Designing a minibinder against TsaE

How can a small helical protein cover a greasy surface while satisfying the charges and backbone groups around it? That is the problem posed by this site on TsaE, a tRNA threonylcarbamoyladenosine biosynthesis protein from Actinomycetota, where leucines, isoleucines and valines lie beside loops and acidic residues.

The target sequence is: MNIKISTSNSAETKALGAKLGKLLKAGDCVLLDGELGAGKTTFTQGIASALKIKGDVTSPTFVIAREHKSLSSGPDLVHVDAYRLNTLAEISHLDLVTNIEKAILVVEWGKGLVNDLVAEPIHIKIDHDLNNEFKRDFDISASDSIIKALS

The starting binder, 69 residues long, is: PKELIKFILKFSKGFSKKDRKEMGKYGEEMDKNEKDKKKVFKLAKKFRKKFGKRAQGIAVIIVLIIENN

Structure prediction before any mutation:
Amino acid sequence: MNIKISTSNSAETKALGAKLGKLLKAGDCVLLDGELGAGKTTFTQGIASALKIKGDVTSPTFVIAREHKSLSSGPDLVHVDAYRLNTLAEISHLDLVTNIEKAILVVEWGKGLVNDLVAEPIHIKIDHDLNNEFKRDFDISASDSIIKALS
Amino acid sequence: PKELIKFILKFSKGFSKKDRKEMGKYGEEMDKNEKDKKKVFKLAKKFRKKFGKRAQGIAVIIVLIIENN
């Protein structure tokens, strides 16, 4: 199912991310699509806050993937910038936990081919409004239970 | 030339020794075909289906690299 949600500022974008983050379970995969500056990292910071992740979550633009530890018994966060994954030679140097199976995976610049691998993908397209630079439009595709909880 | 097998074995330590040995064979085959994006993607799909949701993160990262190269 899909829903469309608009936010008016970064605080609302972070709050939407936190709302989703409270619904995530270990092993879930969130695929974020949107142009640079659309709010992907702000949304991910919202998810991270709901997961009680230690430290600051920043864009992994200089790091292919970044592990973020949870301060709770809940899952850790693995934050990946797919746009920066440009050679196989870099894959073995990823600084990830050995138990990636139990983490929440958030992928910036996620593409449609990945959907074939993920049983219940959470796909989010973020667009900015040409006439309102602070407005962000979210098109969220997920399971019926997640969509209903976000509605 | 052995980057995918290294990646798979590094991040599959929660699996049984039997499963990890078989996962290594997938990594080996992917490395052999690293310049054939369609074949690596097909192997990653088989890998994900064989080892289940627990292997999902590994397969996703491999496919993301394939899509961007």

All structures and outcomes here are computed predictions, and real binding may differ. Each round edits the baseline, the best design so far.

Round 1. What happens on changing the binder's phenylalanine 7 to isoleucine and arginine 54 to lysine? Predicted affinity is about the same, and the baseline stays. In helix 1, Ile7 still touches target Ile91 but no longer Leu94. In helix 4, Lys54 stays against target Glu101 without the salt bridge, so neither lost interaction seems essential.

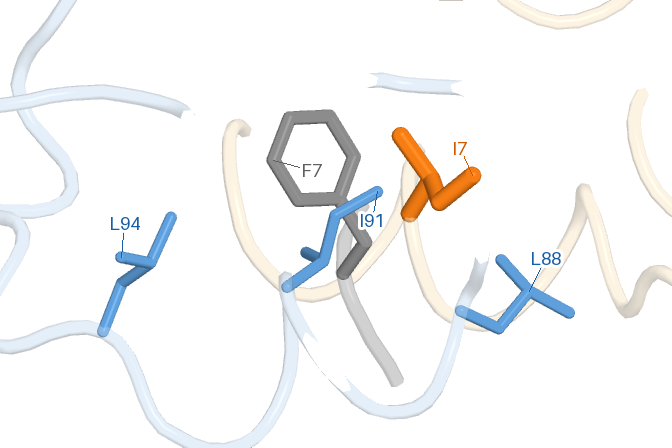
Phenylalanine 7 to isoleucine, with the old side chain gray, the new one orange, and target Leu88, Ile91 and Leu94 blue. The close-ups each come from a single predicted structure, whose polar contacts are dashed; the description keeps to bonds found in a majority of the models.

Round 2. How does glutamine 56 to tryptophan fare in helix 4? The design is less likely to bind, by the model. Gln56 hydrogen bonds to the target backbone at Gly27 and Ala119. Tryptophan trades those bonds for packing against target Gly27, Cys29 and Leu105, which apparently does not compensate.

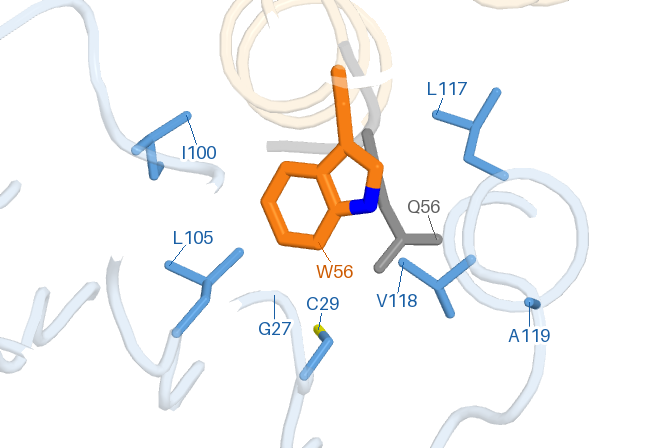
Glutamine 56 to tryptophan, with target Gly27, Cys29, Leu105 and Ala119.

Round 3. What does phenylalanine 41 to histidine do in helix 3? Predicted affinity increases, and His41 joins the baseline. Phenylalanine rests on target Leu113, whereas histidine lies against target Asp116 and hydrogen bonds to it. A polar ring probably suits this acidic edge of the hydrophobic patch.

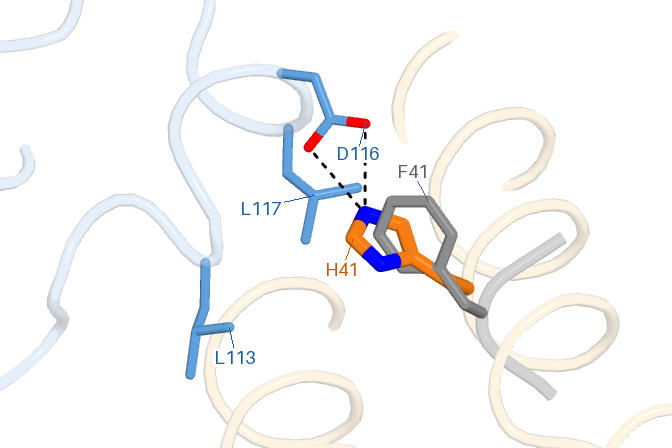
Phenylalanine 41 to histidine, with target Leu113, Asp116 and Leu117.

Round 4. What follows from phenylalanine 7 to glutamine with glutamine 56 to isoleucine? Predicted affinity decreases. Gln7 only grazes target Ile91, where the ring had packed. Ile56 touches target Cys29 and Val118, but its side chain cannot hydrogen bond. Either loss could be responsible.

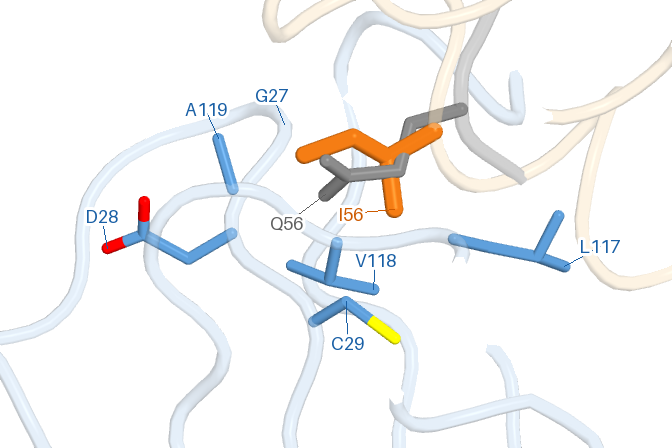
Glutamine 56 to isoleucine, with target Gly27, Cys29, Val118 and Ala119.

Round 5. What about glutamate 3 to arginine and glutamine 56 to arginine? By the model, binding is less likely. In helix 1, Arg3 gives up glutamate's contacts with target Leu88, Ala89 and Ser92. Arg56 bonds to the target backbone at Gly27, Ile100 and Ala103, but no longer at Ala119, and binder Lys53 loses its salt bridge to target Asp28.

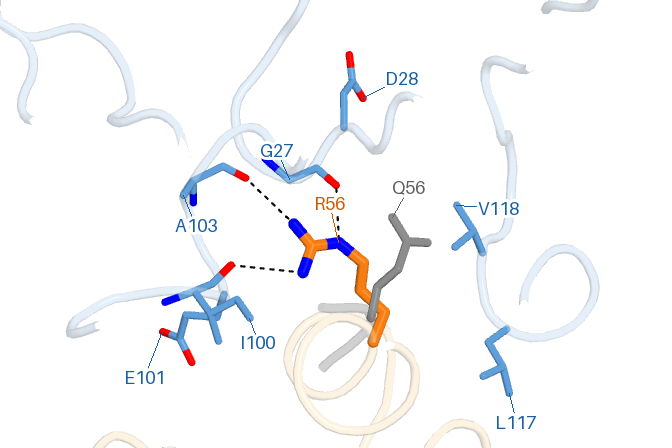
Glutamine 56 to arginine, with target Gly27, Asp28, Ile100 and Ala103.

Round 6. How does helix 1 take lysine 10 to glutamate and phenylalanine 11 to glutamine? Predicted affinity increases, and both edits enter the baseline. Position 11 exchanges packing on target Leu96 for hydrogen bonds to Asp95 and the Ile100 backbone. Glu10 loses lysine's backbone bonds and sits near the like charge of target Asp95. The new bonds may outweigh that cost, though neither edit is tested alone.

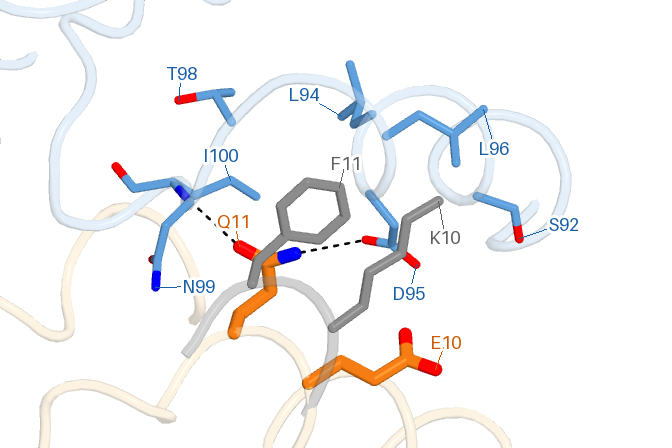
Phenylalanine 11 to glutamine and lysine 10 to glutamate, with target Asp95, Leu96 and Ile100.

Round 7. What comes of alanine 59 to isoleucine and valine 60 to leucine in helix 4? The model finds the design far less likely to bind. Ile59 gains firmer contact with target Leu117, while Leu60 leaves target Leu105 and Leu117 for Cys29 and Val118. The added bulk may keep the helix from seating well.

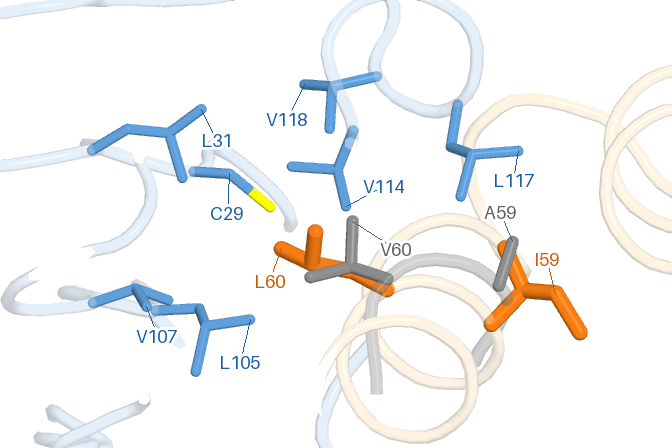
Valine 60 to leucine and alanine 59 to isoleucine, with target Cys29, Leu105, Val114 and Leu117.

Round 8. What is the effect of glutamine 11 to histidine with glycine 57 to alanine? Predicted affinity decreases. His11 bonds to the target's Val97 backbone in place of Asp95 and Ile100, and Ala57 settles against target Ile100. Glutamine's bonds may fit this loop better, but the added methyl could also matter.

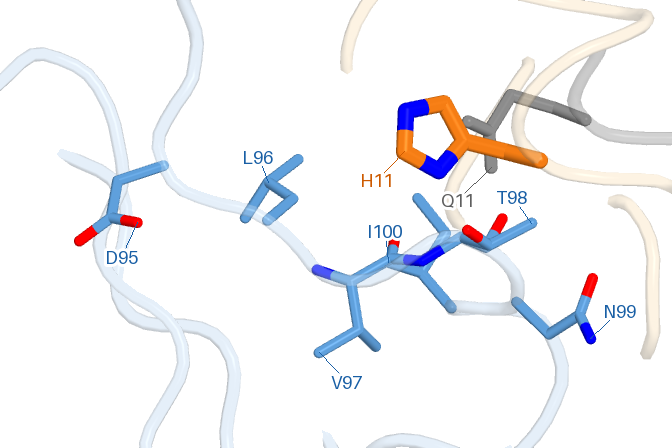
Glutamine 11 to histidine, with target Asp95, Val97 and Ile100.

Round 9. How do glutamine 56 to isoleucine and isoleucine 61 to glutamine fare together? Predicted affinity decreases sharply, and the model cannot place the binder reliably. Plausible causes are the loss of Gln56's hydrogen bonding and a polar amide where Ile61 had met target Leu85 and Ile91.

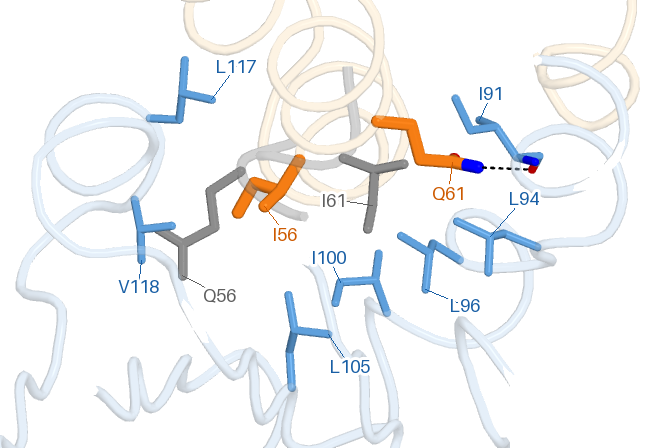
Isoleucine 61 to glutamine and glutamine 56 to isoleucine, with target Ile91, Leu94 and Val118.

Round 10. What if histidine 41 to asparagine accompanies valine 60 to leucine? Binding becomes far less likely, by the model. Asn41 loses the bond to target Asp116 and finds no lasting partner. Leu60 again moves toward target Cys29 and Val118, so both edits may contribute.

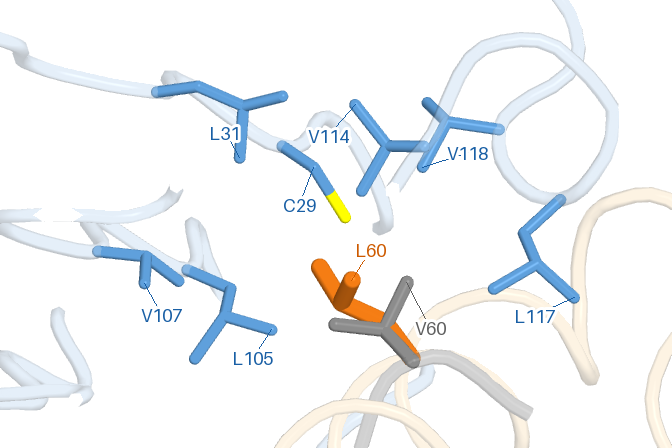
Valine 60 to leucine, with target Cys29, Leu105, Val114 and Val118.

Round 11. What do leucine 4 to histidine and lysine 45 to alanine bring? Predicted affinity decreases. Binder Leu4 packs against target Leu88, and binder Lys45 against target Leu117, while their replacements only brush these leucines. Both edits probably remove useful nonpolar contact, which lysine can supply through its long carbon chain.

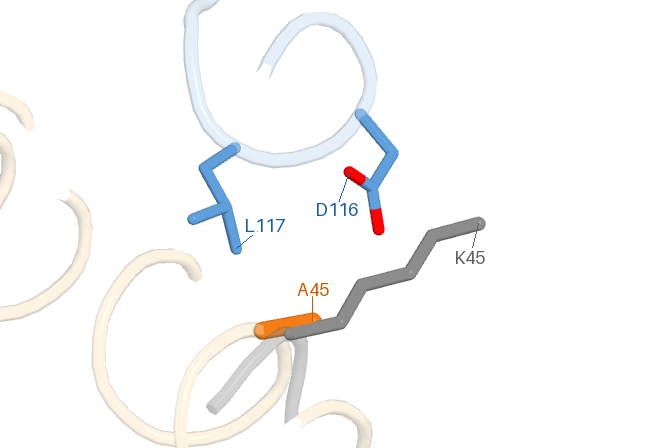
Lysine 45 to alanine, with target Asp116 and Leu117.

Round 12. How does helix 3 respond to histidine 41 to proline and lysine 45 to phenylalanine? The design is less likely to bind, by the model. Pro41 touches target Leu113 but forfeits the Asp116 bond, while Phe45 keeps the contact with target Leu117. Proline, lacking a backbone amide hydrogen, may also strain the helix.

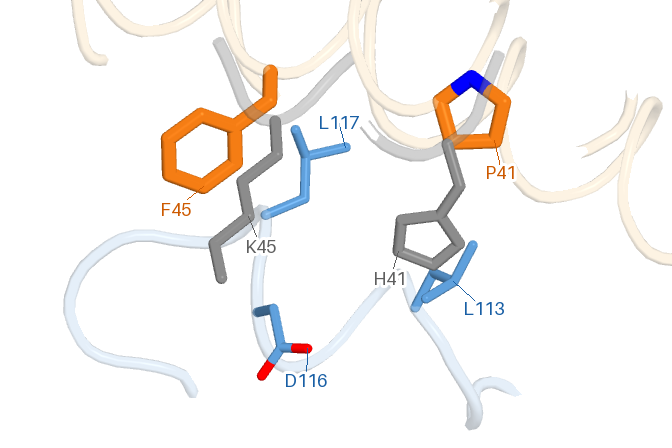
Histidine 41 to proline and lysine 45 to phenylalanine, with target Leu113, Asp116 and Leu117.

Round 13. What does glutamine 56 to tyrosine do alone? Predicted affinity decreases greatly. Tyrosine lies against target Ile100, Leu117 and Val118 without glutamine's backbone bonds. The binder shifts and its Gln11 loses target Ile100, suggesting that Gln56 helps position the whole interface.

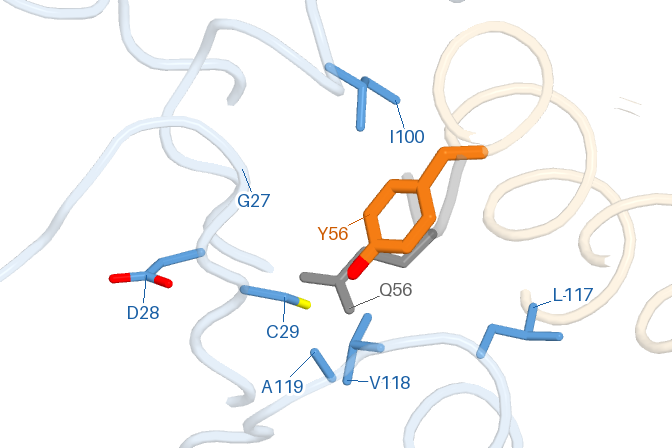
Glutamine 56 to tyrosine, with target Gly27, Ile100, Val118 and Ala119.

Round 14. What results from glutamine 11 to isoleucine and isoleucine 61 to proline? The model rates binding far less likely and finds no dependable arrangement for the complex. Isoleucine cannot reproduce Gln11's bonds to target Asp95 and Ile100, and proline may distort helix 4 where it meets target Leu85 and Ile91.

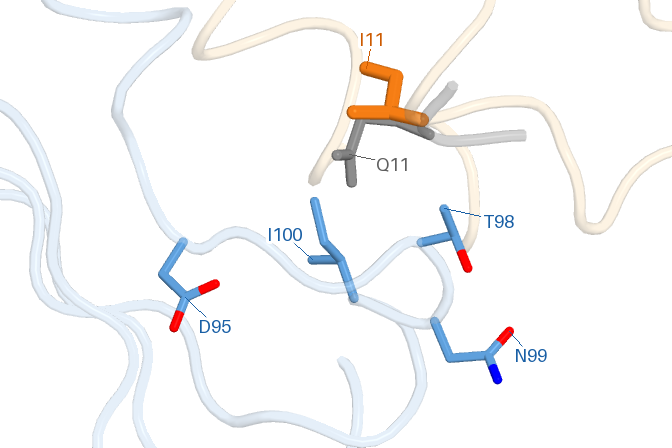
Glutamine 11 to isoleucine, with target Asp95, Thr98, Asn99 and Ile100.

Round 15. How does glutamine 56 to arginine combine with valine 60 to leucine? Predicted affinity decreases. Arg56 keeps the bond to target Gly27 and forms a salt bridge with Asp28, but loses Ala119. The binder is displaced, with Leu60 now on target Val107 and Pro121, and binder His41 parted from target Asp116.

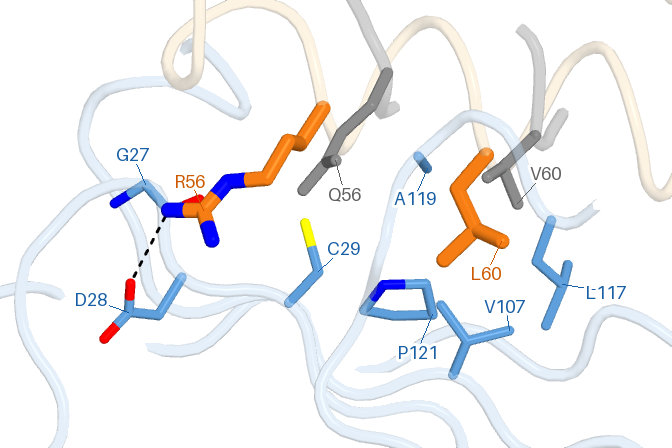
Glutamine 56 to arginine and valine 60 to leucine, with target Gly27, Asp28, Val107 and Pro121.

Round 16. What happens with valine 63 to tryptophan and glutamate 67 to glutamine in helix 4? The design is more likely to bind, by the model, and becomes the baseline. Trp63 keeps valine's contacts with target Val114 and Leu117 and also reaches Leu113. Gln67 leaves that leucine to bond with the target's Ala82 backbone. Wider hydrophobic coverage, the new bond or both may explain the gain.

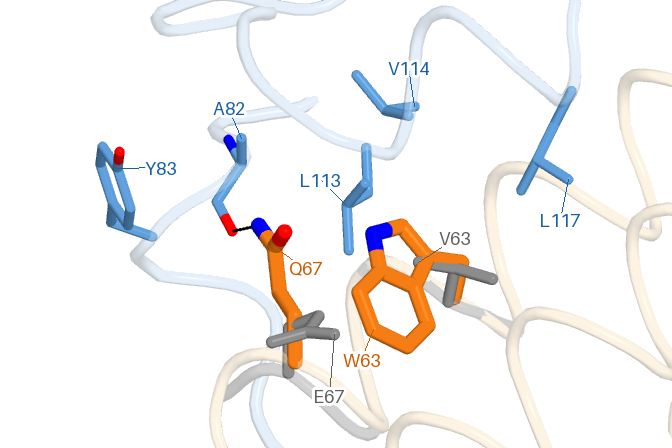
Valine 63 to tryptophan and glutamate 67 to glutamine, with target Ala82, Leu113, Val114 and Leu117.

The best design overall comes from round 16. It carries Glu10, Gln11, His41, Trp63 and Gln67, and its predicted affinity is far above that of the start.

Its sequence is: PKELIKFILEQSKGFSKKDRKEMGKYGEEMDKNEKDKKKVHKLAKKFRKKFGKRAQGIAVIIWLIIQNN

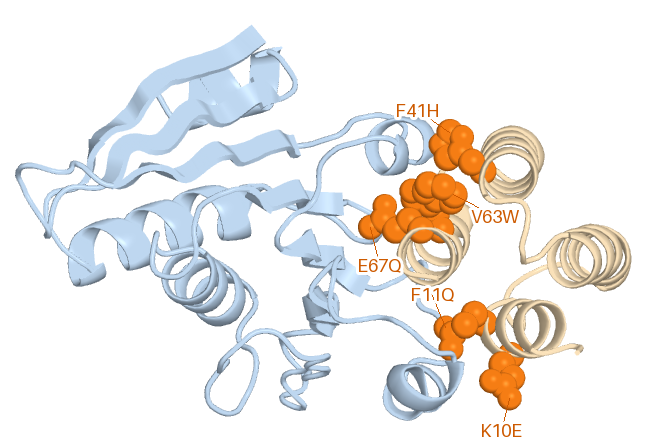
The final complex, with the target pale blue, the binder pale orange, and side chains that differ from the start as orange spheres.

What, then, does this target want from a binder? The predictions favor a hydrophobic face on helix 4, where Val60, Ile61, Trp63, Leu64 and Ile65 cover target Leu85, Leu88, Ile91, Leu105, Leu113, Val114 and Leu117. Around it they favor polar side chains that reach the target backbone. Gln56, bonding to target Gly27 and Ala119, is the clearest case, joined by Gln11 at target Ile100 and by Gln67 and Asn68 at target Ala82. Histidine is preferred to phenylalanine at binder position 41, where it ends up touching target Asp116 and bonding to the Leu113 backbone.

The predictions disfavor tryptophan or tyrosine at binder position 56. On the weaker evidence of paired edits, they also disfavor isoleucine or arginine there, leucine at 60, glutamine at 61, proline in these helices, and giving up the packing at positions 4 and 45.